# Minibinder design against Bradyrhizobium LsrR

The target is the transcriptional regulator LsrR from Bradyrhizobium.

Target sequence: MSDQVSLRIAWLYYMENLTQAEIGERLGLTRARVNRMLSEARNSGIVSIRLNSEFASCTELEHQLRERCGLDDAVVIPSPENPELVASLIGMAAGAYLSKFLEEKRPRTVGIGWGATLRETIRHVTPAEYPELWVVSMMGGLSRGLELNTFEIAGELARRLHAKCSYLAAPIYASNRRSRDTFMAQEVYAEVLELVGRLDLALLSLGDLSPRSLLVRHGLPPDVAIDDLRAAGAVGDVLGQYLDQSGRQINHGINSRAIALPIEKLAKTPTVMLIAGGTNKAPVIAAALQGRIGKVLVTDEKAAAGALKLIGKRQ

Starting minibinder: MKRRRRISETTMKNPTRDEIAIAVAEAMALRLRLGPGPNTTITISLTRDDDGDTTLRVEVVEDE

Predicted starting complex, target first:
Amino acid sequence: MSDQVSLRIAWLYYMENLTQAEIGERLGLTRARVNRMLSEARNSGIVSIRLNSEFASCTELEHQLRERCGLDDAVVIPSPENPELVASLIGMAAGAYLSKFLEEKRPRTVGIGWGATLRETIRHVTPAEYPELWVVSMMGGLSRGLELNTFEIAGELARRLHAKCSYLAAPIYASNRRSRDTFMAQEVYAEVLELVGRLDLALLSLGDLSPRSLLVRHGLPPDVAIDDLRAAGAVGDVLGQYLDQSGRQINHGINSRAIALPIEKLAKTPTVMLIAGGTNKAPVIAAALQGRIGKVLVTDEKAAAGALKLIGKRQ
Amino acid sequence: MKRRRRISETTMKNPTRDEIAIAVAEAMALRLRLGPGPNTTITISLTRDDDGDTTLRVEVVEDE
């Protein structure tokens, strides 16, 4: 007989979030049998996906991203019409990707950035027990409006994984380079800076320049105008550090004020996962890819297509 | 020669683009969690009939 019951169990467990006991009640199976069948499904892989030609662009974009941008992996979902769904759907795919990565690679240290897409990613991470894992924020946080703050996102991931958690408990930006260096030299940050210096995995979203960006609305220092960043060539940011269209840091003092993992240190991180989407993110995704920031990209169709188009114009 | 059995089928007539994106993202997330398998395929298709109606079809098909 087939494994049809195993697929149905996996769907109920992972997609409908039923407990193993609830699945057993629904299907007329013991909890022990449900547990065994889930374990077998995880170990053997039971699902292939076939998409007809109406979805061929997502698969082609994944291929193009791997081949043209040097990514180890790319996941491209179809774009929703409602832009407010982008973070949720990308988070669903990224959460699944991350959950499998944690099972297989067992990283010791995970750095996390900020933003709505990362919060949605964390919501879709399978609860698990990783007591030896350290989750660490890679940047300082906002002094206002805390829902999407990197500290909250890091804490939530650590709670879901029963992991250890450390915060870079500082503002996103210092008043100047000298103040930033003084913050970074504080003994109280020594442990978290050591962890940030030896990440096995970094989870990044990318900020754009739109008025809806949290960093633009609430995080920029009062003496920095978004139009000055645009005039300096900025297309978006990684960890509060602004990049031009080629993926180089812009020539502007804001980047020396950022209390964050320096972008150049990401080259030492074995896996950097970029989780970002929406048409408005295409320029900063293109910049990050040209700057070789990231090994894995999880995004949507329109953002991927836009980024590849921008990369093609500059080549 | 392979034998194919349809285990389940869910259809949605005239789905919105949002409904399509949600269904595909859910299936991709399941595949990412479990990995590819040889025996069972989720087929997701979007087809258009002669009257212009579209159907999103999610089939679970078992190969022997």

All structures and binding effects described here are computed predictions, not experimental measurements.

## The binder's helix and second strand

Variant 1 makes the binder edits E26→M/R31→L/S45→I. In the helix, E26 rests against the target's M15 and M92, and R31 against its I49, while S45 in the second strand meets its N52. The combination is predicted to be strongly deleterious. No reliable binding arrangement emerges, so the cost of turning these polar residues hydrophobic cannot be traced to any one of them.

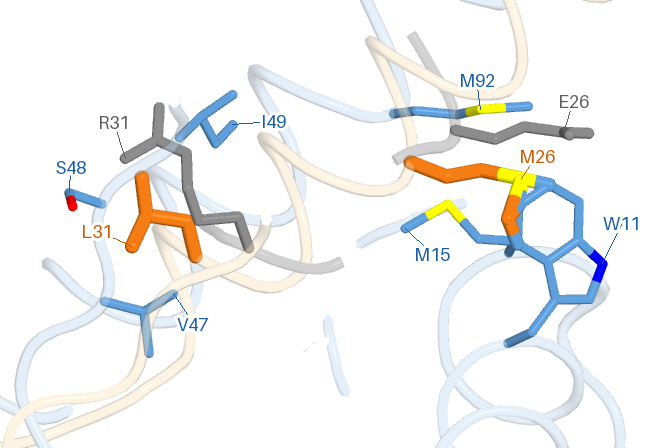
E26→M and R31→L near the target's M15, I49 and M92, with old side chains gray, new ones orange and target residues blue. Each close-up shows one of several predicted models, with close polar atoms joined by dashes; the text goes by what most predictions agree on, which may be fewer bonds.

Variant 2, E26→D/E62→Q, shortens that same helix glutamate and neutralizes a third-strand residue that grazes the target's D3. The predicted effect is neutral, and the starting design stays. The binder docks differently, with D26 keeping the target's M92 but not M15, and Q62 making no lasting contact. The full length of glutamate seems dispensable at 26.

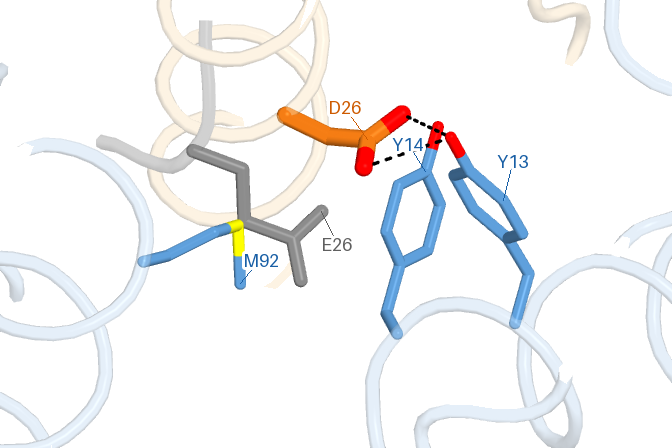
E26→D near the target's Y13, Y14 and M92, with the old binder overlaid on the new pose.

Variant 3 is D18→T/I42→N. D18 hydrogen-bonds to the backbone of the target's E81 and N82, while I42 lies against its V47 and pairs backbone to backbone with its S48 and R50. This comes out far behind in the prediction, with no trustworthy placement of the binder. Losing either the aspartate's hydrogen bonds or the isoleucine's hydrophobic contact could be responsible.

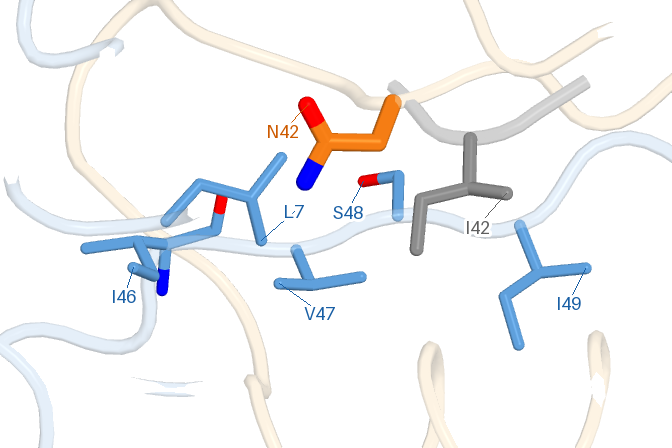
I42→N near the target's L7, V47 and S48, with the variant overlaid on the earlier pose.

## The middle of the helix and its flanks

Variant 4 combines A25→V/D50→G. A25 touches only the target's L89, and D50 sits in a loop with no consistent target contact. The modelled interface improves, and both edits are carried forward in the best design so far. V25 reaches the target's I77, P78, L89 and M92, and as the binder resettles, its R33 gains a hydrogen bond to the target's S99. Valine probably fills hydrophobic space that alanine left open, though G50, still out of contact, may also contribute.

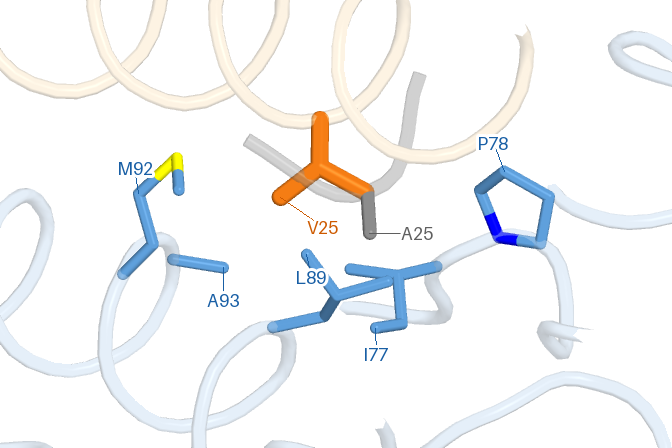
A25→V among the target's I77, P78, L89 and M92, with the old binder overlaid on the new pose.

In variant 5, A29→M/T47→Y, the helix alanine lies against the target's M92, while the strand threonine has no regular partner. The modelled interface deteriorates sharply. M29 spreads across the target's M15, M92 and A96, and Y47 just brushes its N52. However, the binder moves, separating its V25 from the target's P78 and its E26 from M92. A long side chain at 29 may wedge the helix out of its seat.

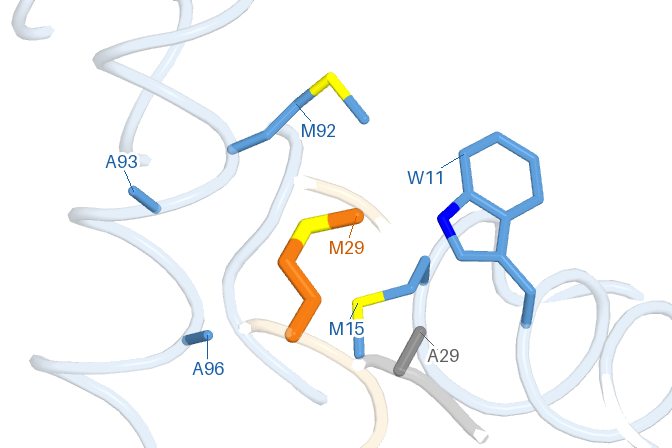
A29→M near the target's M15, M92 and A96, with the old binder overlaid on the new pose.

Variant 6 carries R17→Q/L32→W/L46→E. R17 contacts the target's M15 and E81 and forms a salt bridge with its E54. L32 nestles among the target's V75, A93 and A96, and L46 touches its V47. The set is predicted to be deleterious. W32 adds contact with the target's Y97, and Q17 hydrogen-bonds to its S79 backbone, but the salt bridge is gone and E46 sits near the target's E54. Charge repulsion and a displaced helix are both plausible causes.

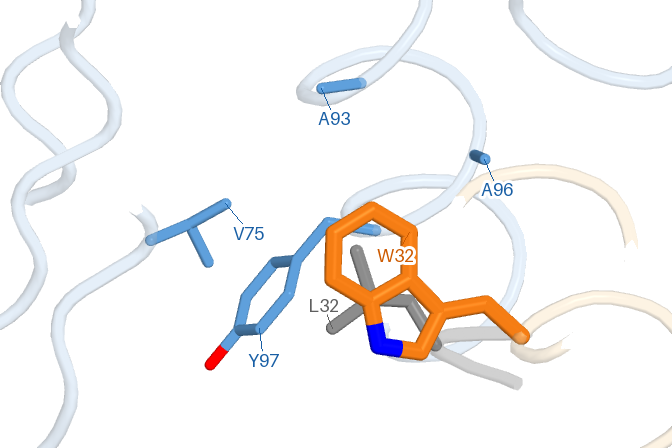
L32→W beside the target's V75, A93, A96 and Y97.

Variant 7, A29→E/G35→N, changes the alanine facing the target's M92 and a loop glycine that skims its K100. The prediction puts it far behind. N35 gains hydrogen bonds to the target's R42 and K100, and E29 contacts its M92 and A96. Yet the binder's V25 and E26 lose the same partners as in variant 5, which again suggests crowding at 29. New hydrogen bonds do not guarantee a better overall fit.

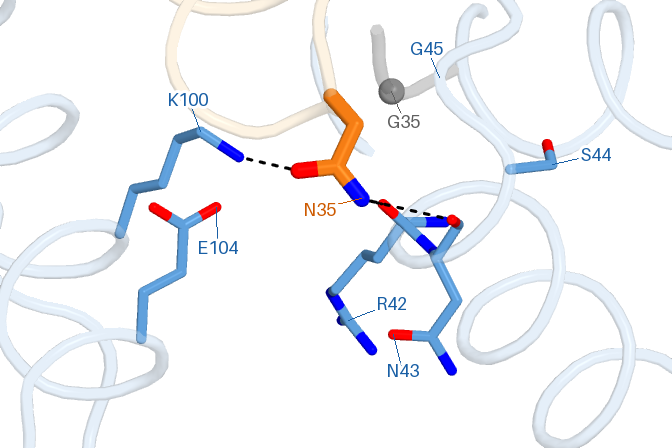
G35→N near the target's R42 and K100, with the old binder overlaid on the new pose.

Variant 8 pairs D18→L/L32→W, replacing the aspartate bonded to the target's E81–N82 backbone and the leucine against its V75, A93 and A96. The predicted effect is severely deleterious, and no dependable complex forms in the model. Variant 6 still docked with W32, so suspicion falls on L18, whose side chain cannot hydrogen-bond, although the other edits differ too.

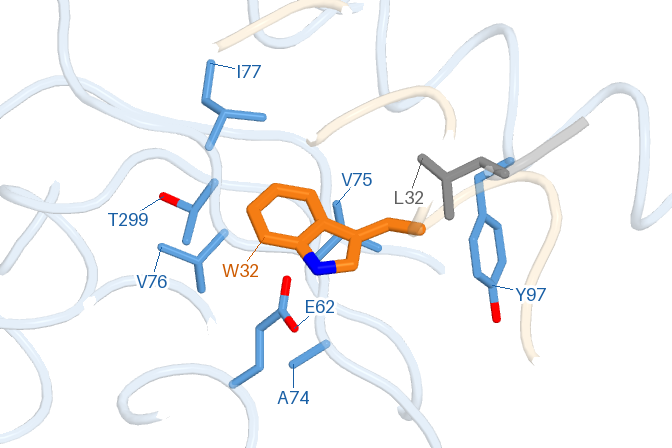
L32→W near the target's V75, I77 and Y97, with the variant overlaid on the earlier pose.

Variant 9 is V25→A/M28→R/T43→I. V25 covers the target's I77, P78, L89 and M92, M28 lies against its F55 and I77, and T43 is at the fringe of its N52. This comes out behind in the prediction. R28 forms a salt bridge with the target's E62 and a hydrogen bond to its V76 backbone, while I43 hardly reaches its R50. A25 retains only the target's L89. The polar gains apparently fail to repay the hydrophobic contact lost at 25 and 28.

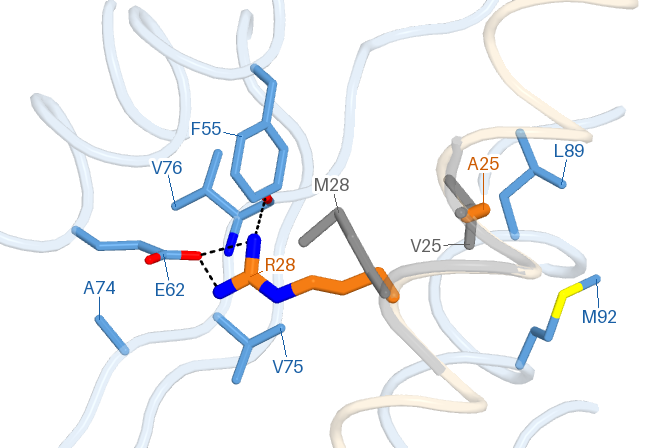
M28→R and V25→A near the target's F55, E62, V76 and L89.

## The strands and the helix beside them

Variant 10 introduces A21→V/L46→P/V61→I. A21 only grazes the target's P78, P80 and L89, L46 touches its V47, and V61 has no persistent contact. The trio is predicted to be beneficial, and all three edits join the best design so far. V21 sits against both target prolines, P46 contacts the target's V47, S48 and L51, and I61 remains unengaged.

Elsewhere, the binder's R48 and T54 gain hydrogen bonds to the target backbone at L18 and Y14, respectively, and its L56 meets the target's M15. Valine likely fills a gap, and proline's constrained backbone may position the strands, but neither edit is tested alone.

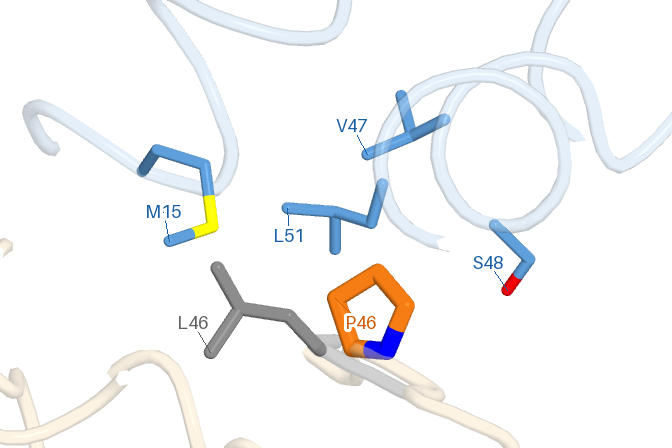
L46→P beside the target's M15, V47, S48 and L51.

Variant 11 makes M28→R/L32→R/D53→G. M28 rests on the target's I77, L32 on its V75, A93 and A96, and D53 lightly touches its N17. Here the modelled interface deteriorates badly. R28 again pairs with the target's E62, but R32 gives up the target's V75 and A93, contacting only A96 and Y97. G53 makes no lasting contact, and the binder slips, breaking its R33 hydrogen bond to the target's S99. Two charges probably suit this hydrophobic surface poorly.

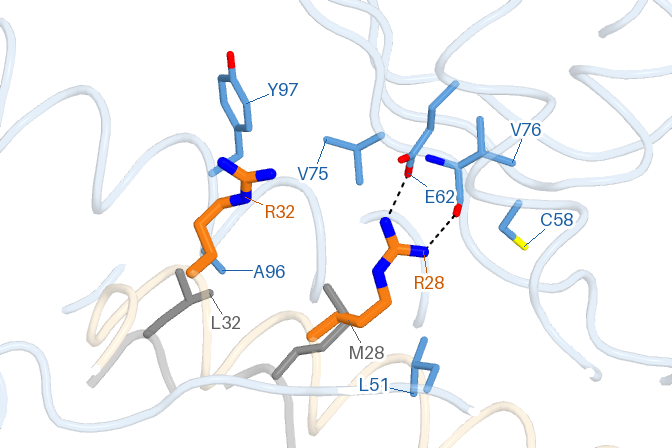
M28→R and L32→R near the target's E62, V75, A96 and Y97, with the old binder overlaid on the new pose.

In variant 12, P36→H/I44→L, the loop proline skims the target's E104, while I44 contacts its L51 and makes backbone hydrogen bonds to its S48 and N52. The prediction comes out level, so neither edit is kept. H36 has no regular partner, and L44 keeps the bond to the target's N52 while trading L51 for F55. Although the binder's T54 and L56 lose interactions, either branched hydrophobic residue seems acceptable at 44.

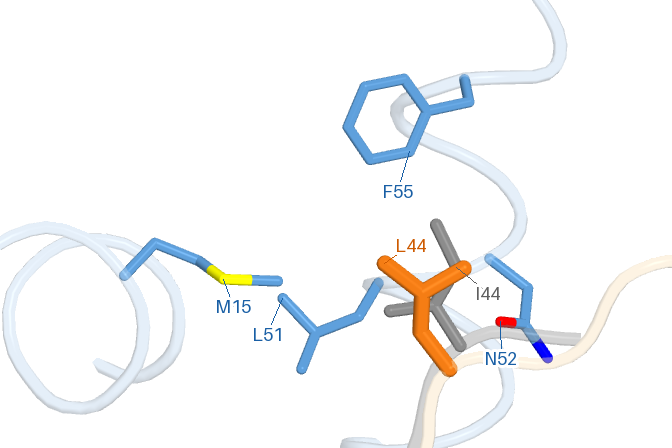
I44→L near the target's L51, N52 and F55.

Variant 13 is R17→K/I22→V/P46→Q. R17 touches the target's E81, I22 its L89, and P46 its V47, S48 and L51. The edits are predicted to be deleterious together. K17 and V22 keep their partners, whereas Q46 swaps its predecessor's contacts for the target's M15. The binder moves, and its I44 and R48 lose hydrogen bonds to the target's N52 and Y13, respectively. This fits a role for proline in positioning the strand.

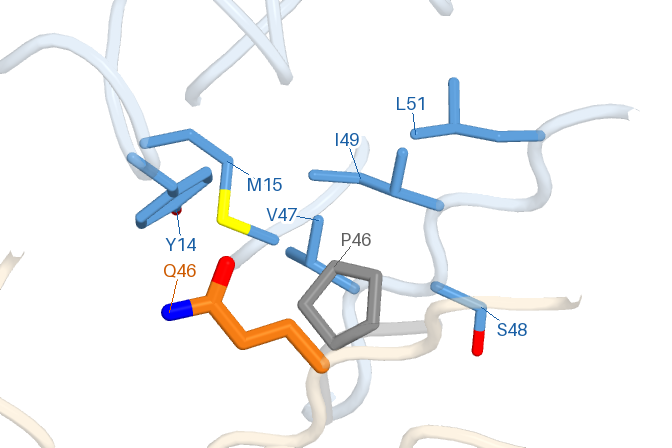
P46→Q near the target's M15, V47, S48 and L51.

## Polar contacts along the helix

Variant 14 combines D18→N/A29→K/R33→E. D18 bonds to the target's E81–N82 backbone despite the like charge of E81, and A29 faces its M92. R33 hydrogen-bonds to the target's S99, T126 and H124 backbone. The variant falls far behind in the prediction. N18 preserves the backbone bonds, but K29 trades the target's M92 for A96, and E33 keeps only its contact with A96. The lost arginine bonds and the bulk at 29 are the likelier causes.

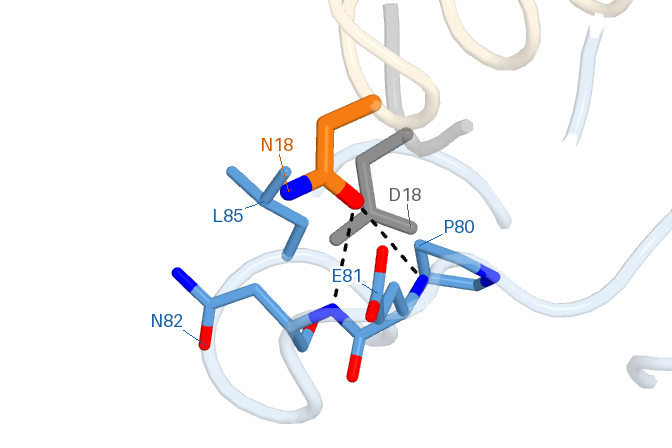
D18→N beside the target's P80, E81, N82 and L85.

## What this target wants from a binder

The best design overall is variant 10, which carries A21→V/A25→V/L46→P/D50→G/V61→I. It comes out ahead of the start, with a confidently predicted interface.

Final minibinder: MKRRRRISETTMKNPTRDEIVIAVVEAMALRLRLGPGPNTTITISPTRDGDGDTTLRVEVIEDE

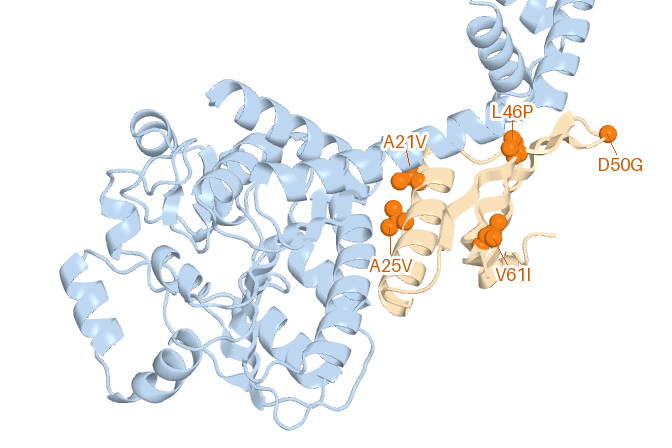
The whole final complex, with the target pale blue, the binder pale orange and side chains that differ from the start as orange spheres.

The predictions favor a helix with a closely fitted hydrophobic face. The binder's V21 and V25 cover the target's I77, P78, P80, L89 and M92, its M28 meets the target's I77, and its L32 fits against V75, A93 and A96 of the target. Binder position 29 appears to need a small residue, since every variant that enlarges the alanine falls far behind.

Polar residues flank this face. The predictions favor keeping the binder's D18 against the target's E81–N82 backbone, and its R33 within reach of the target's S99, H124 and T126. On the strands, they favor isoleucine or leucine at 44 and proline at 46, with R48 and T54 bonding to the target backbone around Y13, Y14 and L18.

The changes to avoid appear to be arginine at 28 or 32, tryptophan at 32, long polar residues at 46, charge reversal at 33, and side chains at 18 that cannot keep its hydrogen bonds. Because every variant combines edits, these preferences for individual positions remain inferences.